This site poses a mixed chemical problem: exposed aromatic and aliphatic side chains lie among arginines, an aspartate and uncharged polar groups, so a binder must cover an oily surface while accommodating the charges around it. The target is an RrF2 family transcriptional regulator from an unclassified Streptomyces, and the binder is a helical minibinder of 70 residues.

Target sequence: MRISARTDYAIRAMAELAGDQDRPLKAEDIAGRQDIPVRFLFVVLSDLRQARLVSSVRGPDGGYALTRPPEEITVADVIRAMDGPLVSVRDLKLTGLEYQGAAAPMPDVWRAVRASLRQVLEGTTLADLVRGTLPELVRERAREYNDDVRTYP

Starting binder sequence: GLTEKEAAELYVYFVRWANHGDLEKLRLFLEKVAKLSKEDRREAYEIIKEWLREMGYDEAMIEKLRKLLQ

Predicted starting complex, target first:
């Protein structure tokens, strides 16, 4: 899985909206907080609105707001809205992917990768990000990365 | 010449149309393009193409841009 720049910006924008739910946020405020070029953020917010993850409010006090509580929106939801399926092979979905010969087991390898990604990304809500206390599974997998970096710098 | 603000407006209009079929944004895009010189259209293409690639859009998106800026 490769996270595009627009998906990275979308996650940043959604985190800011989740962290400040008292009023709609203007695009310029989100852009300033997350160091996102405004031209890119406008398109990202448009995509998120089309996916029904954000709504817009008109007027001088308007801006953008989440459509659901942060507890109901996962990091996976944002990624799918921006890039589609979490795992693809040569832009193909895993459903129906087939290999021949010695490579015949590869679809199960990819399905296992997808299942692992889903556990982390569907298990992490925007509320978890704002609170700064990630689910135990995510923290365990993050510790495994830190152990690997110390072994292989 | 083409300003950064003009390029940013064209980028937003183009992507809103290409992603969501927003015909008003296509109309605004075409109106601005009609006022550009041939040189400014070429410059707009190169700038916006680089931004599209930076943001992760594919070559099909870039081809749509090319056709509109011809």
């Amino acid at each position: 899985m490769r996270i595009s720049a627009r998906t990275d910006y979308a996650i940043r924008a959604m985190a800011e909206l989740a962290g400040d739910q008292d009023r709609p946020l203007k695009a310029e405020d989100i852009a300033g907080r997350q160091d996102i070029p405004v031209r890119f953020l406008f398109v990202v917010l448009s995509d998120l609105r089309q996916a029904r993850l954000v709504s817009s409010v008109r007027g001088p006090d308007g801006g953008y707001a989440l459509t659901r509580p942060p507890e109901e929106i996962t990091v996976a939801d944002v990624i799918r809205a921006m890039d589609g399926p979490l795992v693809s092979v040569r832009d193909l979905k895993l459903t129906g992917l087939e290999y021949q010969g010695a490579a015949a087991p590869m679809p199960d390898v990819w399905r296992a990768v997808r299942a692992s990604l889903r556990q982390v990304l569907e298990g992490t809500t925007l509320a978890d990000l704002v609170r700064g206390t990630l689910p135990e599974l995510v923290r365990e997998r993050a510790r495994e990365y830190n152990d690997d970096v110390r072994t292989y710098p | 010449g083409l300003t950064e603000k003009e390029a940013a407006e064209l980028y937003v209009y183009f992507v809103r149309w290409a992603n969501h079929g927003d015909l008003e944004k296509l109309r605004l895009f075409l109106e601005k393009v009609a006022k550009l010189s041939k040189e400014d259209r070429r410059e707009a293409y190169e700038i916006i193409k680089e931004w599209l690639r930076e943001m992760g859009y594919d070559e099909a998106m870039i081809e749509k841009l090319r056709k509109l800026l011809q």

All structures and binding outcomes here are computed from modelled interfaces, not measured. Each trial alters the running best, which at first is the starting design.

## Trial 1: H20→Y

Binder H20, in helix 1, hydrogen-bonds to target D47 and rests against D47 and Q50. Does H20→Y strengthen or weaken the complex?

Result: It is predicted to weaken it, and H20 stays. The variant cannot be placed reliably on the target, but the longer tyrosine may be unable to reproduce histidine's hydrogen bond.

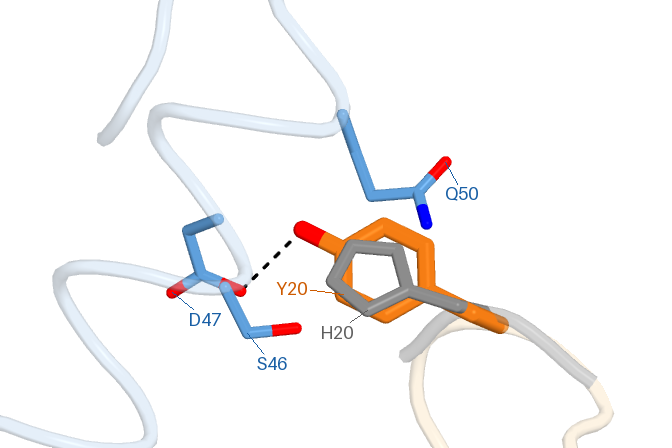
H20→Y beside target S46, D47 and Q50, with the old side chain gray, the new one orange and target residues blue. In every panel, a dashed line is a polar contact in that particular model; the text counts only contacts that most of the models share.

## Trial 2: E4→S/Y11→I

In binder helix 1, E4 forms a salt bridge with target R39, and Y11 lies against target R39, F40 and V43. For binding, is E4→S/Y11→I an upgrade or a downgrade?

Result: A large predicted downgrade, and neither change is kept. The new contacts are uncertain. Losing the charge, the broad ring or both could be responsible.

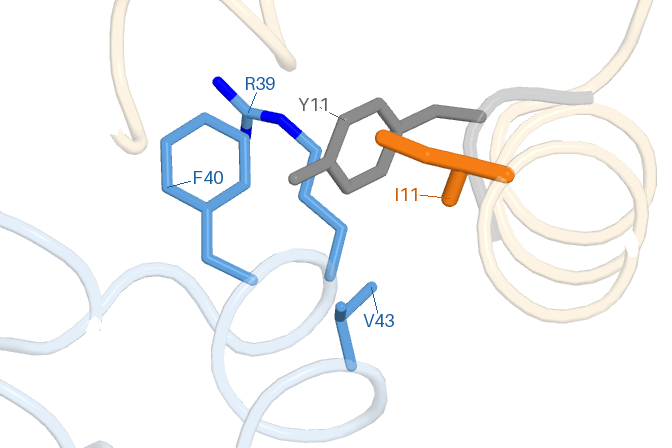
Y11→I with target R39, F40 and V43.

## Trial 3: E4→Q/Y57→K

Binder E4 pairs with target R39, while Y57, in the loop after helix 3, touches target R6. Where does E4→Q/Y57→K stand relative to the running best?

Result: Far behind it in predicted binding, so both are dropped. No dependable pose emerges. Glutamine cannot form a salt bridge and lysine may repel target R6, but these effects cannot be separated.

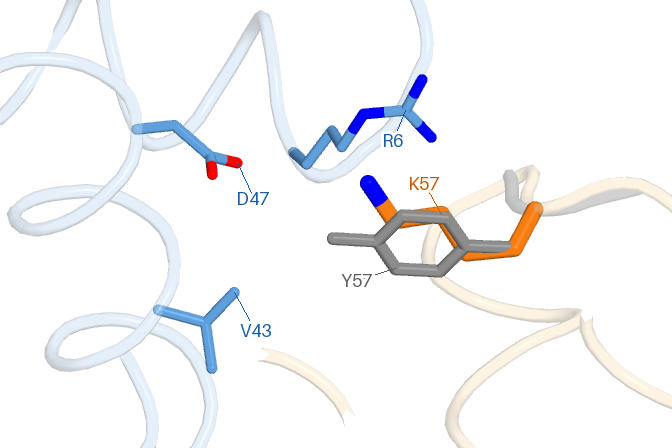
Y57→K, overlaid on the earlier design's pose, with target R6, V43 and D47.

## Trial 4: M55→F

Binder M55, in helix 3, nestles against target R6, Y9 and F40, and makes a backbone hydrogen bond to R6. Is M55→F predicted to improve on the running best?

Result: No, it is a large step backward, and M55 stays. The bound arrangement is unclear, though a rigid ring may fit poorly where methionine can bend.

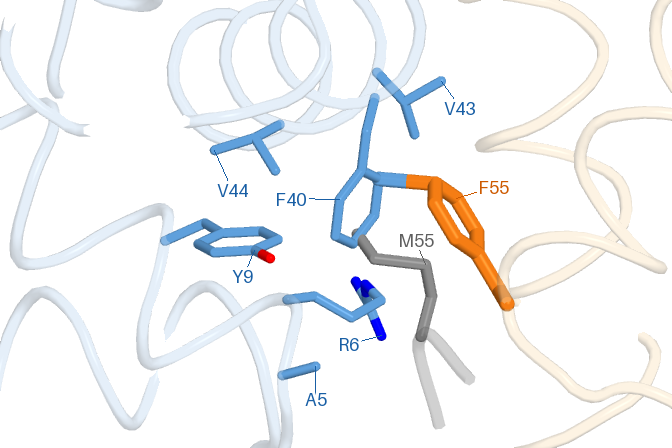
M55→F among target A5, R6, Y9, F40, V43 and V44.

## Trial 5: H20→F

The ring of binder H20 contacts target Q50 and hydrogen-bonds to target D47. Would the H20→F variant outcompete the running best?

Result: No, it is expected to lose by a wide margin and is discarded. Its contacts are unresolved, but with tyrosine also faring poorly, the position seems to need histidine's compact, polar ring.

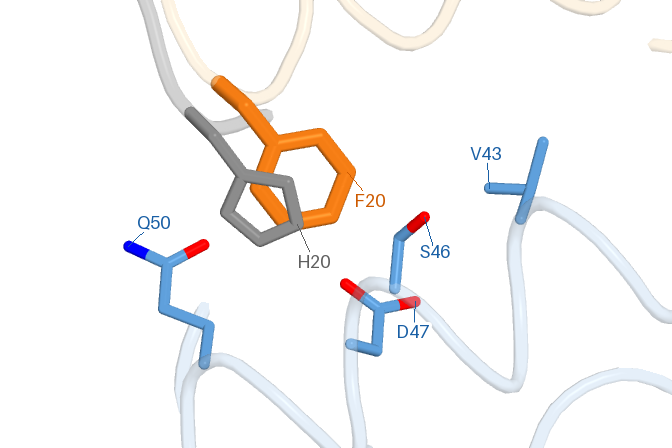
H20→F near target V43, S46, D47 and Q50.

## Trial 6: E54→D

Binder E54, in helix 3, leans on target F40. How does the E54→D variant bind compared with the running best?

Result: Much more weakly in the prediction, so E54 remains. There is no trustworthy structure to inspect. Aspartate keeps the charge but is one carbon shorter, and may not reach the target's ring.

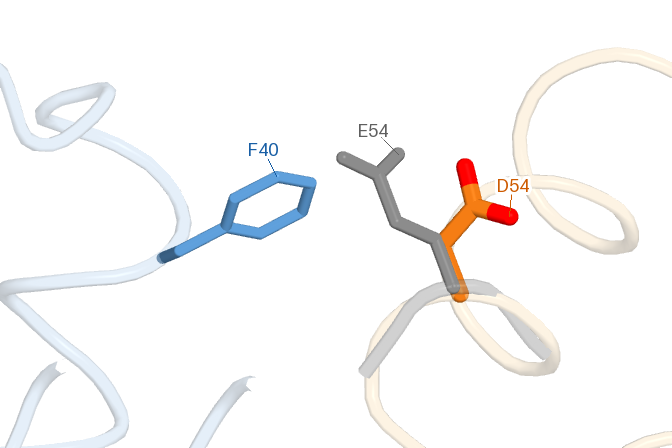
E54→D next to target F40.

## Trial 7: E4→R/W51→R

Binder E4 balances the charge of target R39, and W51, in helix 3, covers target R39 and F40. Does E4→R/W51→R strengthen or weaken the complex?

Result: It greatly weakens the modelled complex, and neither change survives. The binder's placement is doubtful. Added arginines could repel target R39, and losing tryptophan could also cost packing.

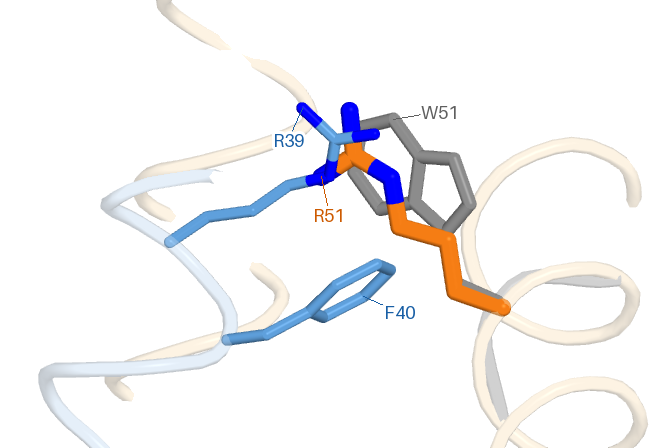
W51→R, superimposed on the earlier design's pose, with target R39 and F40.

## Trial 8: E54→M

Although charged, binder E54 meets the target at the nonpolar F40. Is E54→M an upgrade or a downgrade for binding?

Result: A steep computed downgrade, which leaves E54 in place. Methionine usually suits an aromatic neighbour, and without a reliable pose the contacts do not explain the loss.

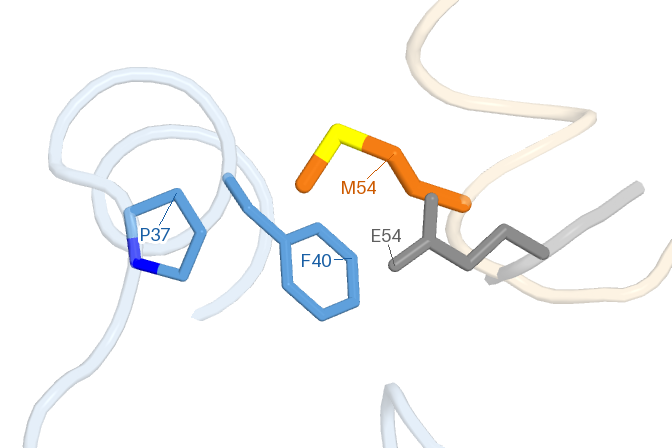
E54→M with target P37 and F40.

## Trial 9: E4→A/W51→F

Binder E4 and W51 both engage target R39, by charge and by packing respectively, and W51 also touches target F40. Where does E4→A/W51→F stand against the running best?

Result: Far behind, by prediction, and both are set aside. The geometry is uncertain. The missing carboxylate, the smaller ring or both may leave target R39 poorly held.

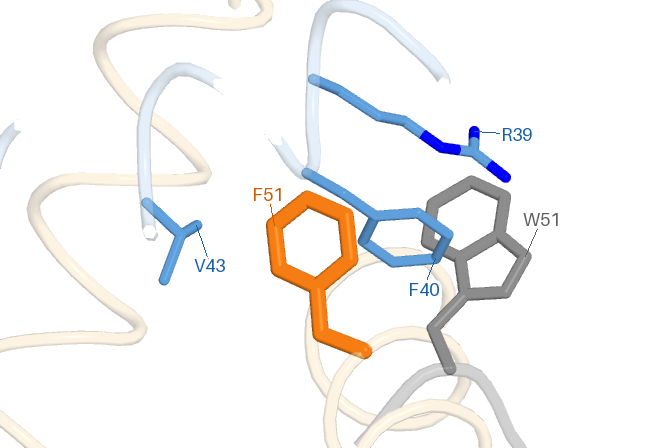
W51→F beside target R39, F40 and V43.

## Trial 10: M55→L

The unbranched side chain of binder M55 sits among target R6, Y9 and F40. Is M55→L predicted to be an improvement?

Result: No, it is a major step backward and is not kept. No convincing pose is found. Since leucine and phenylalanine are both hydrophobic, methionine's slim, flexible shape probably matters.

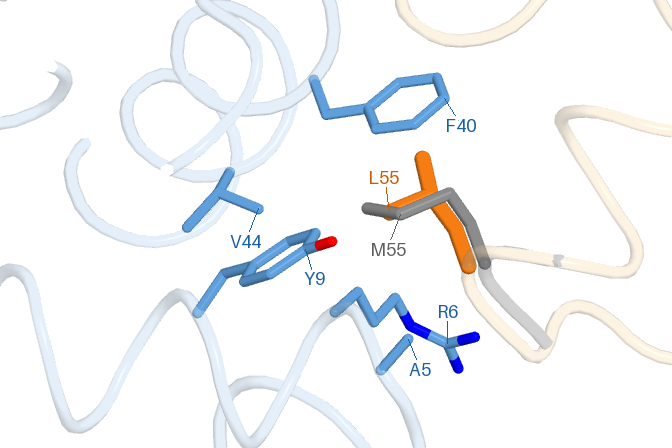
M55→L among target A5, R6, Y9, F40 and V44.

## Trial 11: Y57→F

Binder loop residue Y57 rests on target R6. Would the Y57→F variant outcompete the running best?

Result: No, it is predicted to lose heavily, and Y57 stays. Only a hydroxyl is removed, which suggests that this group matters. The contacts do not show why, and the variant's position is unsettled.

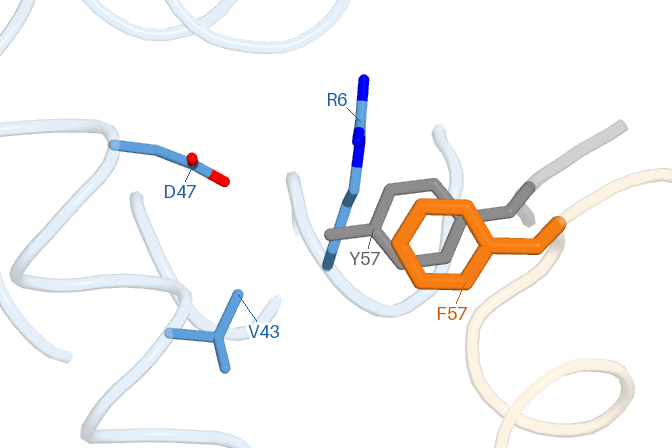
Y57→F with target R6, V43 and D47.

## Trial 12: E54→R

Binder E54 lies against the ring of target F40. How does the E54→R variant bind compared with the running best?

Result: Its computed binding is far weaker, its contacts are unclear, and it is dropped. Taken with aspartate and methionine, this suggests that both glutamate's length and its negative charge count on this arginine-bearing surface.

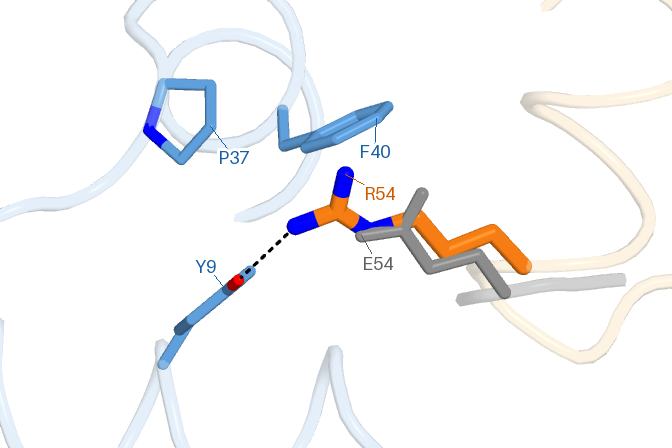
E54→R near target Y9, P37 and F40.

## Trial 13: W51→E

Binder W51 spreads its double ring over target R39 and F40. Does W51→E strengthen or weaken the complex?

Result: It weakens the predicted complex, so W51 is retained. The pose is unreliable, but any attraction between glutamate and target R39 apparently fails to replace tryptophan's broad surface.

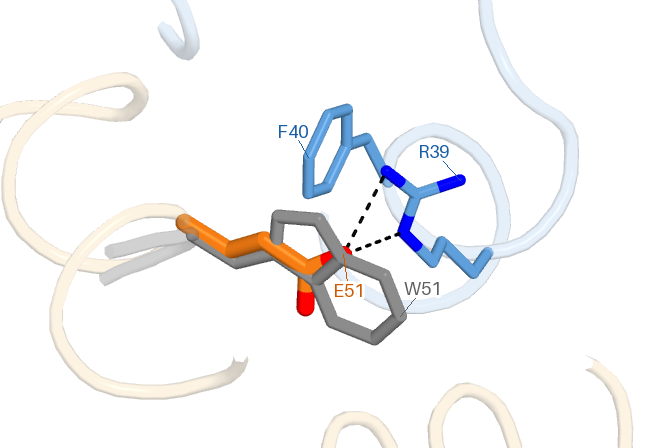
W51→E with target R39 and F40.

## Trial 14: R16→F/W51→F

Binder R16, in helix 1, touches and hydrogen-bonds to target S46, close to the like charge of target R49. Binder W51 contacts target R39 and F40. Is R16→F/W51→F an upgrade or a downgrade?

Result: A predicted downgrade, so the starting design remains the running best. The new contacts cannot be trusted. Both variants carrying W51→F lose ground, which casts suspicion on it without isolating it.

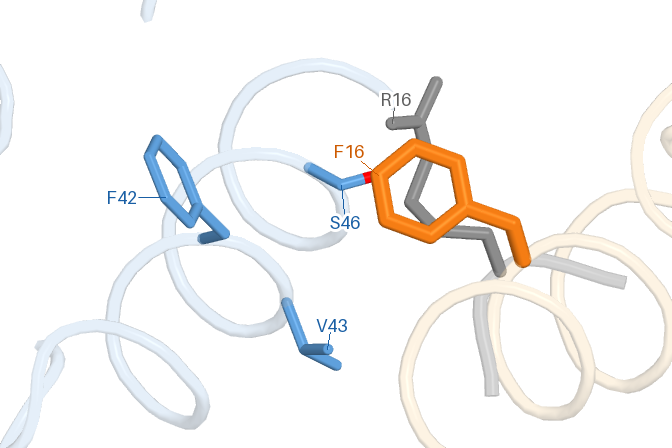
R16→F beside target F42, V43 and S46.

## Trial 15: R16→Q

Binder R16 hydrogen-bonds to target S46 and lies near target R49. Where does the R16→Q variant stand relative to the running best?

Result: Ahead of it in predicted binding, and R16→Q is carried forward. Q16 only grazes target F42 and S46, while binder H20 gains contact with S46. With so little direct contact, relief of repulsion from target R49 is the likely benefit.

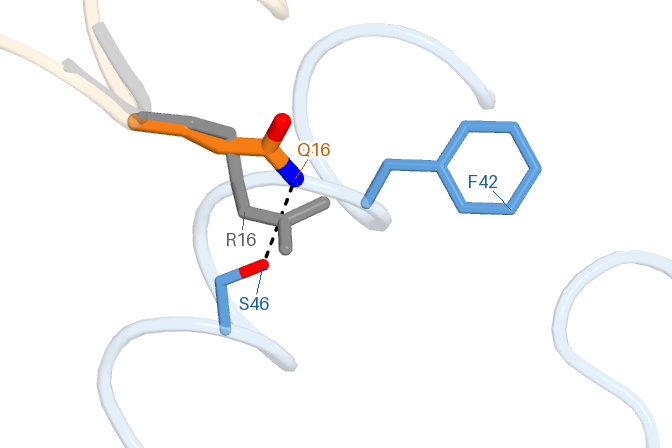
R16→Q with target F42 and S46.

## Trial 16: Y11→F

Binder Y11 sits against target R39, F40 and V43. Is Y11→F predicted to improve on the running best?

Result: Yes, it is an improvement, and it joins R16→Q. F11 touches the same target residues. Elsewhere, binder M55 gains a backbone-to-backbone hydrogen bond with target R6 but loses contact with target Y9, and binder V12 parts from target V43. The largely nonpolar patch may prefer a ring with no hydroxyl to bury, although those other shifts could contribute.

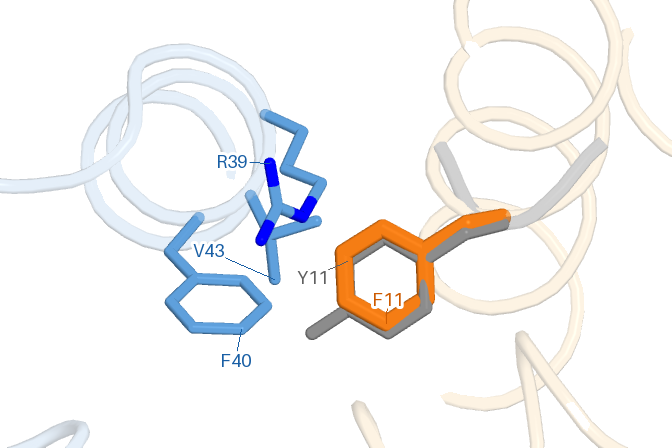
Y11→F against target R39, F40 and V43.

## Trial 17: N19→R

Binder N19, in helix 1, hydrogen-bonds to target D47. Would the N19→R variant outcompete the running best?

Result: Yes, the prediction is that it would, and it becomes the running best. R19 forms a salt bridge with target D47 and a hydrogen bond to the backbone of target M82, while binder M55 regains target Y9. Arginine's charge and reach seem to outweigh the cost of approaching the positive target R6.

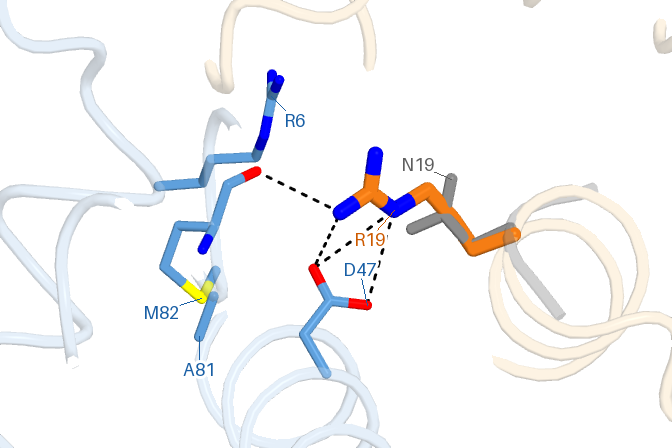
N19→R with target R6, D47, A81 and M82.

## Trial 18: A8→G

Binder A8, in helix 1, tucks against target R39. How does the A8→G variant bind compared with the running best?

Result: About equally well in the model, so the change is not adopted. Glycine scarcely reaches target R39, suggesting that alanine's methyl contact contributes little.

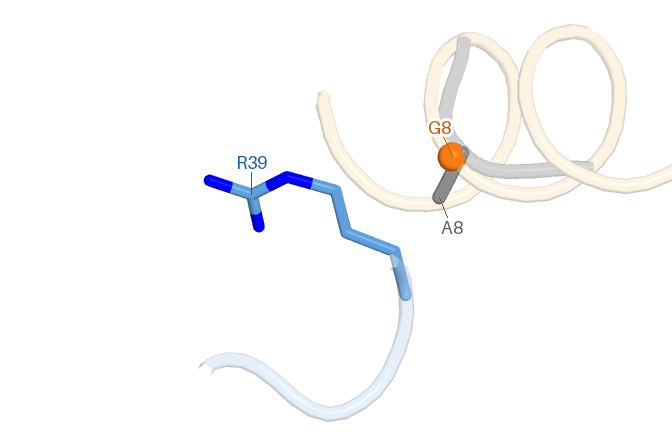
A8→G next to target R39.

## Trial 19: A8→S/Q16→I

In the running best, binder A8 touches target R39, and binder Q16 now hydrogen-bonds to target S46. Does A8→S/Q16→I strengthen or weaken the complex?

Result: It is predicted to strengthen it, and both changes are kept. S8 maintains contact with target R39, I16 settles against target S46 in place of the hydrogen bond, and binder R19 adds packing against target D47. A closer fit along helix 1 may explain the gain, but neither change can be credited alone.

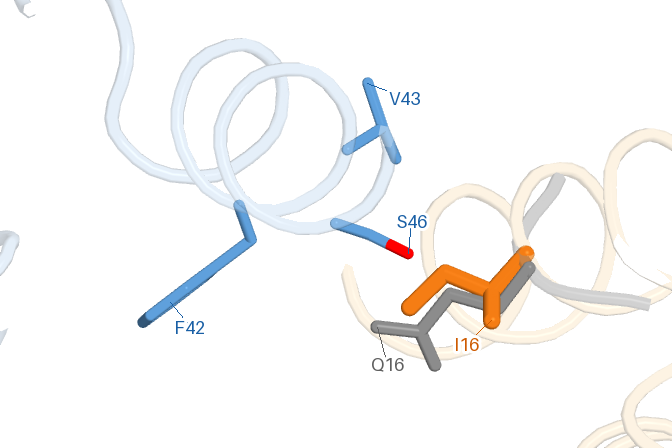
Q16→I beside target F42, V43 and S46.

## The overall best

The best design carries A8→S/Y11→F/R16→I/N19→R. It is predicted to bind far better than the start, and its interface is modelled with confidence.

Final binder sequence: GLTEKEASELFVYFVIWARHGDLEKLRLFLEKVAKLSKEDRREAYEIIKEWLREMGYDEAMIEKLRKLLQ

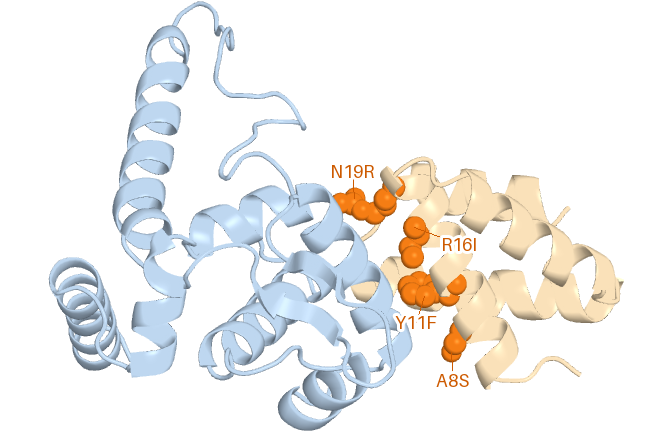
The whole final complex, with the target pale blue, the binder pale orange and side chains that differ from the start as orange spheres.

## What this target wants

The predictions favor a nonpolar face on binder helix 1, where F11, V12 and V15 together cover target R39, F40, F42 and V43. Phenylalanine is preferred to tyrosine at position 11, while the valines are untested. Nearby, small residues are accepted at binder position 8. Binder E4 supplies a salt bridge to target R39, and every variant lacking it fares much worse, though always alongside another change.

Toward target S46 and D47, the predictions favor matching the local charges. Binder position 16, near target R49, does well uncharged, as glutamine or as isoleucine together with S8. Position 19 benefits from an arginine that reaches target D47, and position 20 prefers histidine to tyrosine or phenylalanine. Arginine can thus be a liability and an asset one helical turn apart.

Around target R6, Y9, R39 and F40, the predictions favor keeping the binder's broad W51, acidic E54, flexible M55 and hydroxyl-bearing Y57, with the backbone of M55 and G56 hydrogen-bonding to target R6. They argue against adding positive charge at binder positions 51, 54 and 57, and against assuming that a similar side chain will do: E54→D, M55→L and Y57→F each bring a large loss in predicted binding.